User: The target is a YqcC family protein from Sedimenticola, possibly a single domain of it: MGRRNEVDRLVQEMEHEMRLLGIWSSIPPSAEALASEFPFCYDTLQFDQWLQWVFLPRIHAVLDAGAALPAASDIAPLAEVWFIEQEMAQEAARLVGLIRRFDQVISGQ

The starting binder is this nanobody: QVQLQESGGGLVQPGGSLRLSCAASGTILSDNNMGWYRQAPGKERELVASIYSGDVIRYAESVEGRFTISRDNVKNTLYLQMNSLKPEDTAMYYCRDVANRSWGQGTQVTVSS

In silico complex, binder last:
Amino acid sequence: MGRRNEVDRLVQEMEHEMRLLGIWSSIPPSAEALASEFPFCYDTLQFDQWLQWVFLPRIHAVLDAGAALPAASDIAPLAEVWFIEQEMAQEAARLVGLIRRFDQVISGQ
Amino acid sequence: QVQLQESGGGLVQPGGSLRLSCAASGTILSDNNMGWYRQAPGKERELVASIYSGDVIRYAESVEGRFTISRDNVKNTLYLQMNSLKPEDTAMYYCRDVANRSWGQGTQVTVSS
């Protein structure tokens, strides 16, 4: 499977898992919250909001444009901590696994 | 507020069966992600089976094919049917409403010859 095809599959599976876990929202954050300059918008968004409204749309746009994939990705550690804090670590294990695989694919592993 | 009451545990021989029940109040089980967990002495509590809204079900690999999670929306009760029980299944079993971070008090399952 090509690297870009695997990324496309992974992000589709991430959305599916987020919907199953009940953390996919139909109400977007404010434009101000989305414009945060902090990594992961940590000052204005929760991790699930960042994943849905910032990360996934960015990757879809990169894939749609045929643009270069990011050179590195290290999202899984943040996801692990966040789901522990939400007391959902075991329930979210599949989603975290998908995120870890994304990090590996992006970083050439 | 949310109250979960497990029952159905007991002593059973290897190869036997038990059916655990979790009666809920203060929440509607059909709307929530629910799970069964177990904790053996000296070990961390581990997820055994999950049922999500829309009745999507997942099992831990160690119990797949032997355990069946289900719910009765009329009785607002979650079940765990445990077949082909092994000594390794010995644990305190807990019901959880994930959205409300609520746990039951637990019911002991002991599998011993």

How does it sit?

Reply: It lies against a largely helical patch. Numbering sequentially along each chain, binder Y52 and V56 in CDR2 rest on target L20, while R58 pairs with target E17 near the like-charged R94. In CDR3, R96 forms salt bridges with target E87 and E91, V98 lies against E91, and R101 hydrogen-bonds to Q86. Framework Y37 hydrogen-bonds to target E91, and the backbones of R45 and L47 to Q90. Nothing here has been made or tested; all structures and binding effects are predictions.

User: The first round edits the binder with V56T and V98A, where the valines touch target L20 and E91. Does it bind less or more avidly than its parent, the best design so far?

Reply: Far less avidly, by prediction, with no reliable placement on the target. Both edits remove nonpolar surface, but their effects can't be separated.

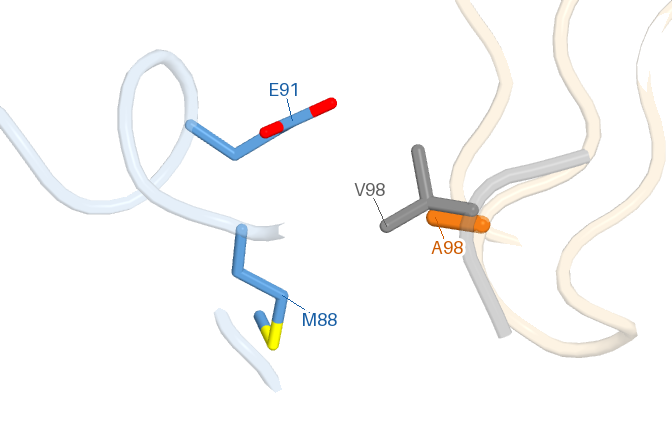
V98A overlaid on the parent's pose near M88 and E91, with the old side chain gray, the new orange and target residues blue. Here and below, any dashes link polar atoms that lie close in one sampled model; the description keeps to bonds found in a majority of the models.

User: S53V in CDR2 and A99G in CDR3 replace residues without steady target contacts. Do we lose affinity?

Reply: No, predicted affinity rises, and this becomes the parent. Neither new residue makes a steady contact, so loop shape may be responsible.

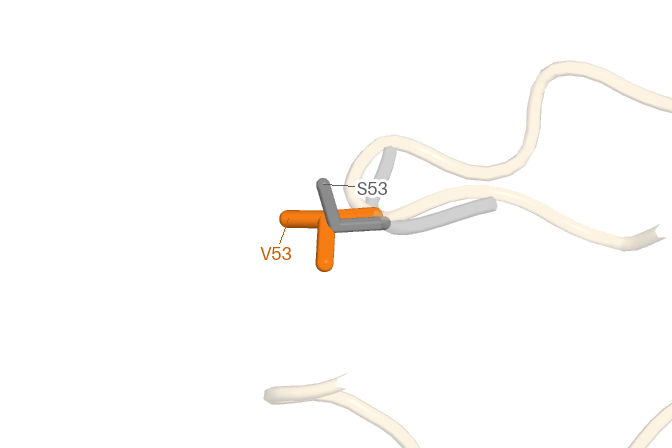
S53V, with no target residue close enough to draw.

User: In this parent, CDR1's N33 hydrogen-bonds to the backbone of target L20. Is binding gained or reduced with N33G?

Reply: Greatly reduced, in the prediction. Glycine has no side chain to make that bond and may also loosen the loop.

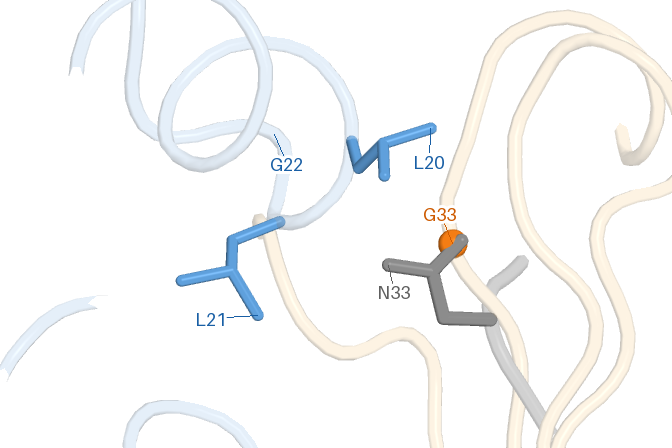
N33G beside target L20, L21 and G22.

User: V98 now touches target M88 and E91, and R101 bonds to the Q86 backbone. How would V98H with R101H change the interaction?

Reply: It would likely weaken it sharply. Histidine may crowd position 98 or fall short at 101.

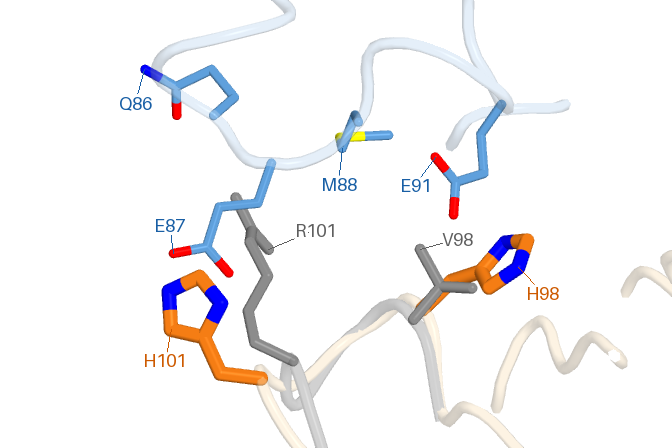
V98H and R101H overlaid on the parent's pose near target Q86, E87, M88 and E91.

User: R96D and R101G replace the arginines holding target E87, E91 and Q86. Less or more avid?

Reply: Much less, as modelled. Aspartate probably repels the two glutamates, and glycine cannot reach out to Q86; either could matter.

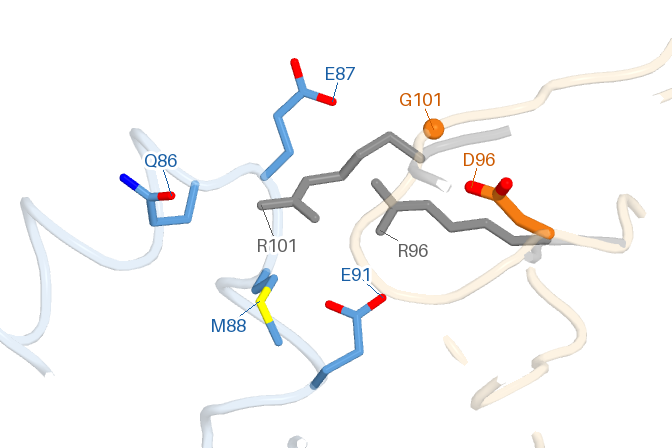
R96D and R101G overlaid on the parent's pose near target Q86, E87, M88 and E91.

User: Y52 rests on target L20, and V98 on M88 and E91. Do Y52L and V98T cost affinity?

Reply: Yes, computed affinity falls steeply, and no convincing pose emerges. This pair alone doesn't reveal which edit is responsible.

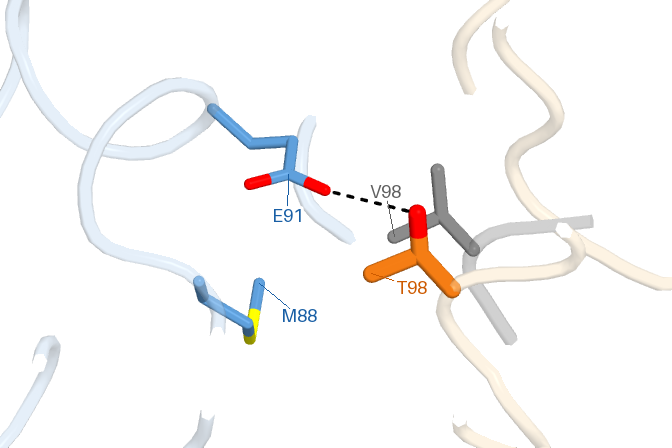
V98T beside target M88 and E91.

User: Is binding gained or reduced with just Y52I, at that same L20 contact?

Reply: Predicted binding is greatly reduced. Isoleucine is hydrophobic too, so L20 seems to need the ring's reach or broad face.

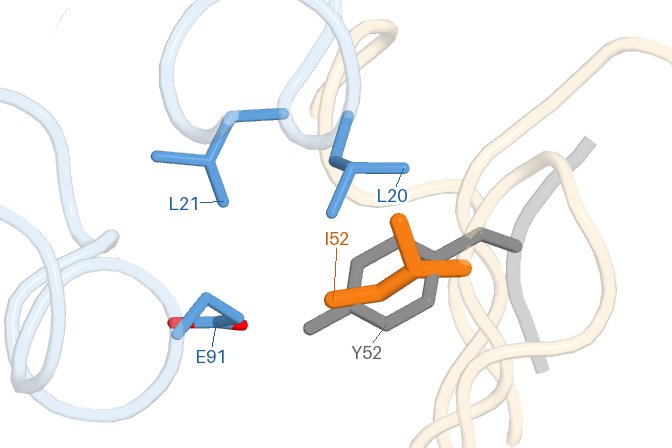
Y52I beside target L20, L21 and E91.

User: How would V98T alone, against target M88 and E91, change things?

Reply: It likely wouldn't change binding much, so the parent keeps valine. Threonine, similar in shape, still lies against E91 and adds a hydrogen bond to it, but loses M88; binder L47 also gains contact with E91. This points to Y52L behind the earlier pair's loss.

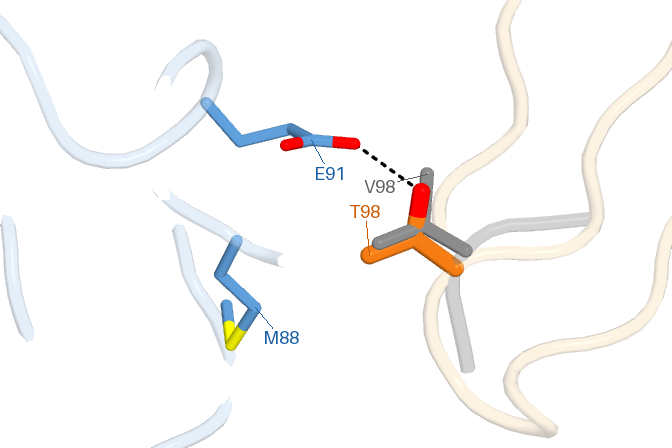
V98T next to target M88 and E91.

User: Y52L and V56E change both residues resting on target L20. Less or more avid?

Reply: Far less, by prediction. Losing the ring may be enough, so the glutamate's effect is unclear.

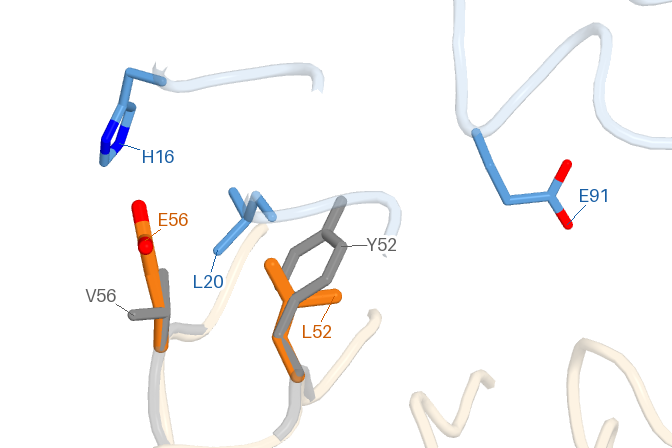
Y52L and V56E overlaid on the parent's pose near target H16, L20 and E91.

User: If N33E replaces the asparagine bonded to target L20's backbone, do we lose affinity?

Reply: Yes, a large loss is expected. Glutamate is longer, cannot donate a hydrogen bond, and brings negative charge near target E91. As with glycine, the missing amide is a plausible cause.

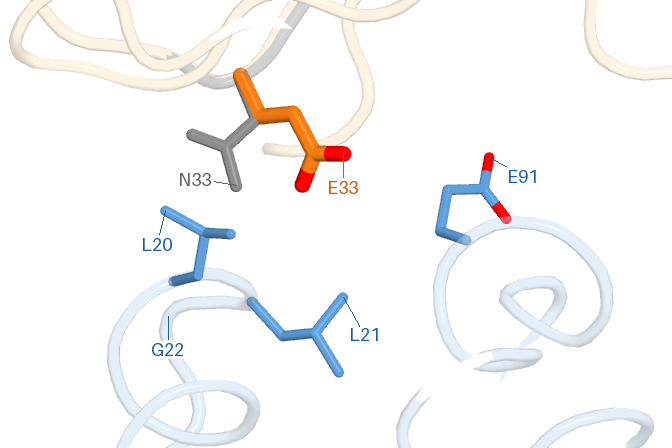
N33E overlaid on the parent's pose near target L20, L21, G22 and E91.

User: Y52 covers target L20, and R58 pairs with E17. Is binding gained or reduced with Y52L and R58S?

Reply: Sharply reduced, as modelled. Ring and salt bridge go together, so neither can be singled out.

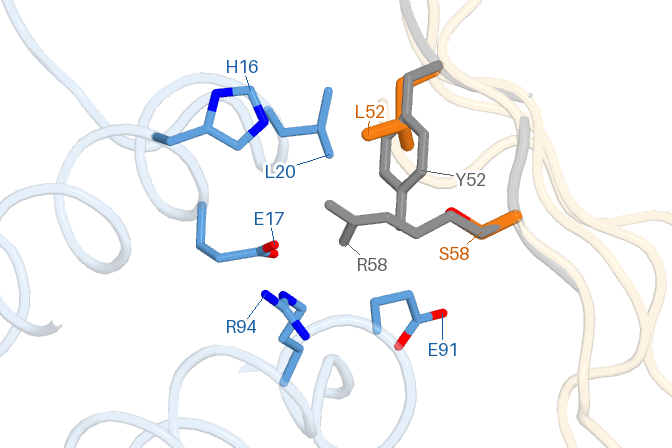
Y52L and R58S overlaid on the parent's pose near target H16, E17, L20, E91 and R94.

User: In CDR2, G54 has no steady contact, while V56 touches target L20. What would G54D with V56S do?

Reply: They are predicted to strengthen binding, and both carry forward. D54 and S56 only graze L20, while binder R101 gains contact with target M88. Polar residues may suit this loop edge, though neither edit is isolated.

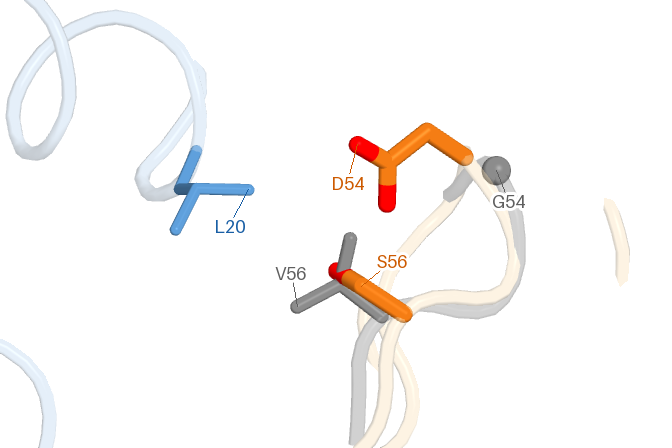
G54D and V56S beside target L20.

User: V98 lies against target E91 in this parent. Is V98L less or more avid?

Reply: Much less, by prediction. Since threonine is tolerated, the site probably favors a compact, beta-branched side chain over the longer leucine.

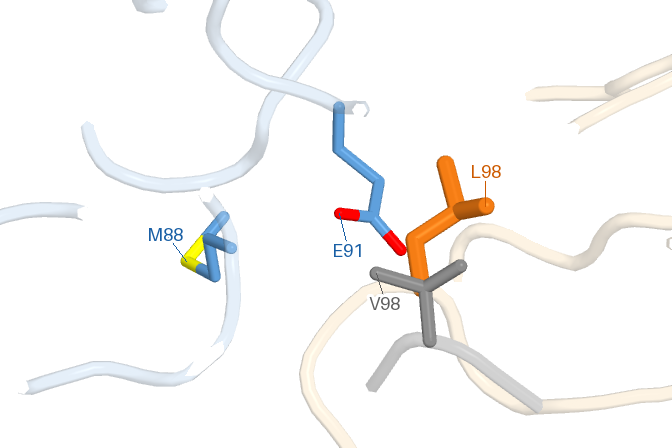
V98L beside target M88 and E91.

User: Y52 touches target L20; R96 bonds to the E87 backbone and pairs with E91. Do Y52K and R96Q cost affinity?

Reply: Yes, computed affinity drops heavily. Lysine lacks the ring and glutamine the charge, and either absence could explain it.

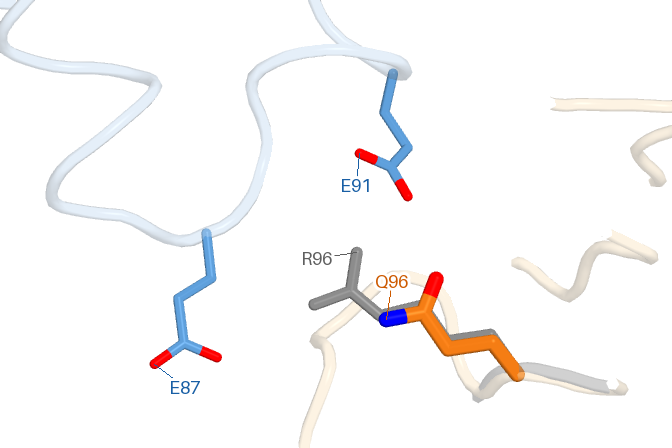
R96Q overlaid on the parent's pose near target E87 and E91.

User: Is binding gained or reduced by combining N33G and V98L, at the contacts with target L20 and E91?

Reply: Predicted binding is greatly reduced, as with each alone. Shrinking one residue apparently doesn't offset enlarging the other.

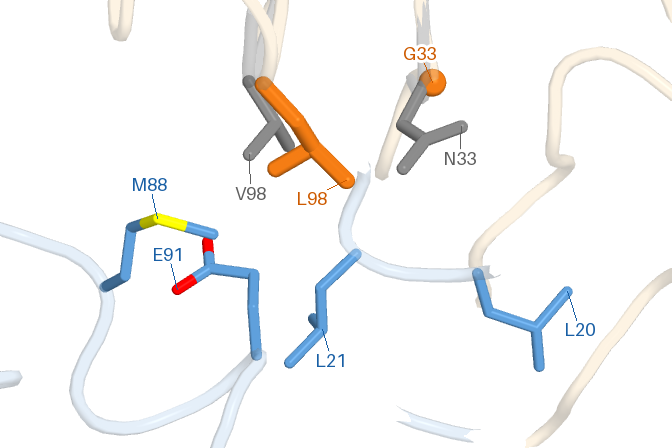
N33G and V98L overlaid on the parent's pose near target L20, L21, M88 and E91.

User: R58 pairs with target E17 but sits near R94. How would R58L change the interaction?

Reply: It would likely weaken it severely. The salt bridge seems to outweigh any repulsion from R94.

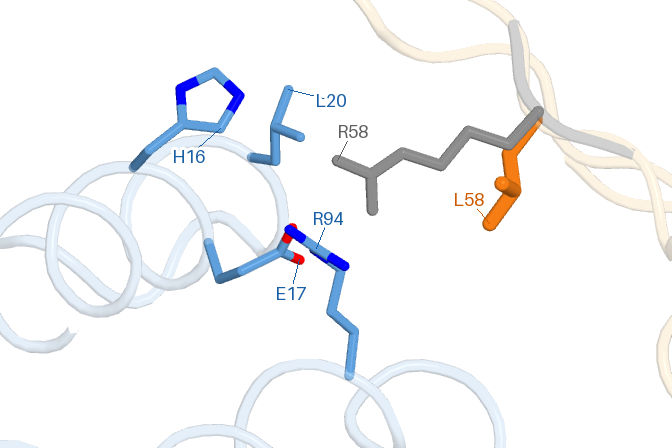
R58L overlaid on the parent's pose near target H16, E17, L20 and R94.

User: R58L with R96P replaces the arginines facing target E17, E87 and E91. Less or more avid?

Reply: Far less, as modelled. Proline removes another charge and may distort CDR3, but R58L already causes a large loss.

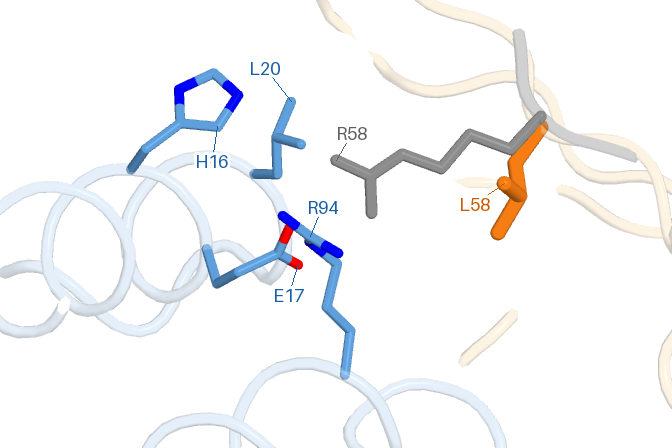
R58L overlaid on the parent's pose beside target H16, E17, L20 and R94.

User: I57 in CDR2 has no steady target contact. Does I57T cost affinity?

Reply: No, predicted affinity improves, and the edit is kept. T57 has no steady contact either, so the interface doesn't explain the gain.

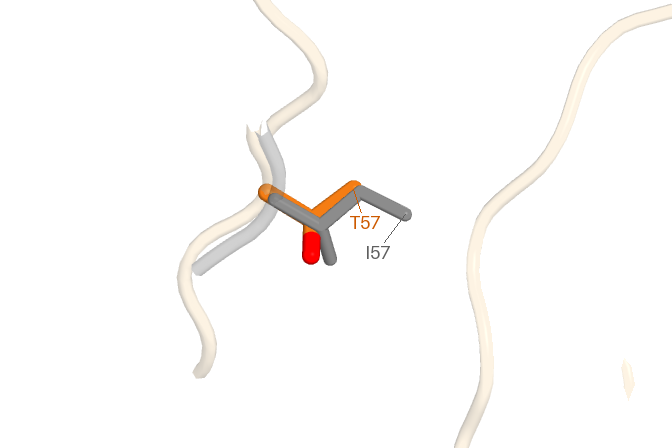
I57T, with no target residue near enough to show.

User: N33 bonds to target L20's backbone; R101 bonds to Q86's and touches M88. Is binding gained or reduced with N33Y and R101I?

Reply: Greatly reduced, by prediction. Tyrosine may be too bulky, and isoleucine's side chain cannot hydrogen-bond; their shares are unknown.

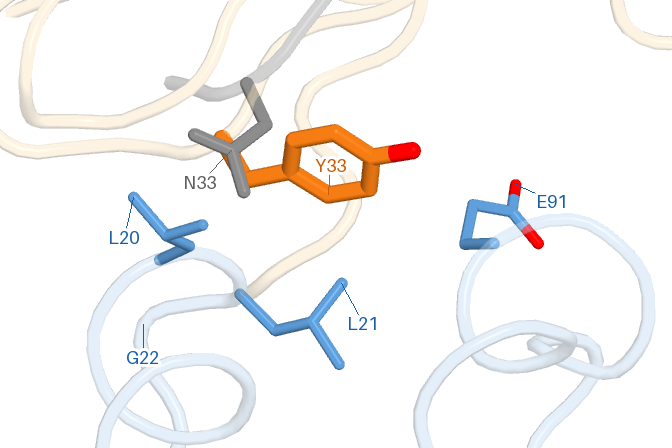
N33Y beside target L20, L21, G22 and E91.

User: Which design is best overall?

Reply: The one carrying S53V, G54D, V56S, I57T and A99G: QVQLQESGGGLVQPGGSLRLSCAASGTILSDNNMGWYRQAPGKERELVASIYVDDSTRYAESVEGRFTISRDNVKNTLYLQMNSLKPEDTAMYYCRDVGNRSWGQGTQVTVSS

It is predicted to bind far better than the start, with moderate confidence in its interface.

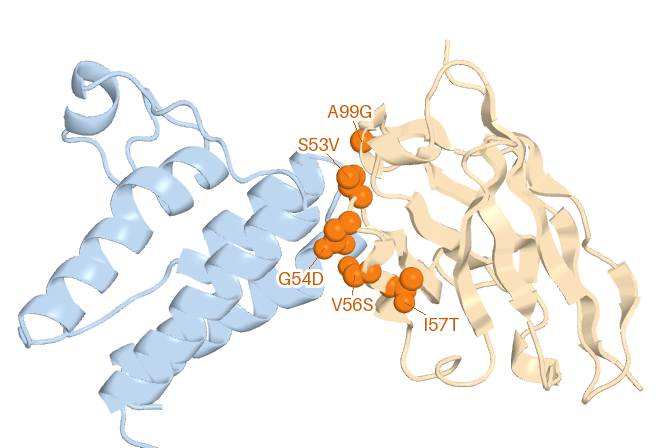
The final complex, target pale blue and binder pale orange, with side chains that differ from the start as orange spheres.

User: What does this target want from a binder?

Reply: The predictions favor an aromatic ring at binder position 52 against target L20, asparagine at 33 for L20's backbone, arginine at 58 for E17, and compact valine or threonine at 98 against E91. R96, pairing with E87 and E91, and R101, reaching Q86 and M88, look worth keeping, though neither is edited alone. Framework Y37, R45 and L47 hold target E91 and Q90 but are never varied.

They argue against dropping the ring or the amide, lengthening residue 98, or removing the positive charges that face the target's glutamates. The predicted gains all come from loop positions beside these anchors, where direct contact is light or absent.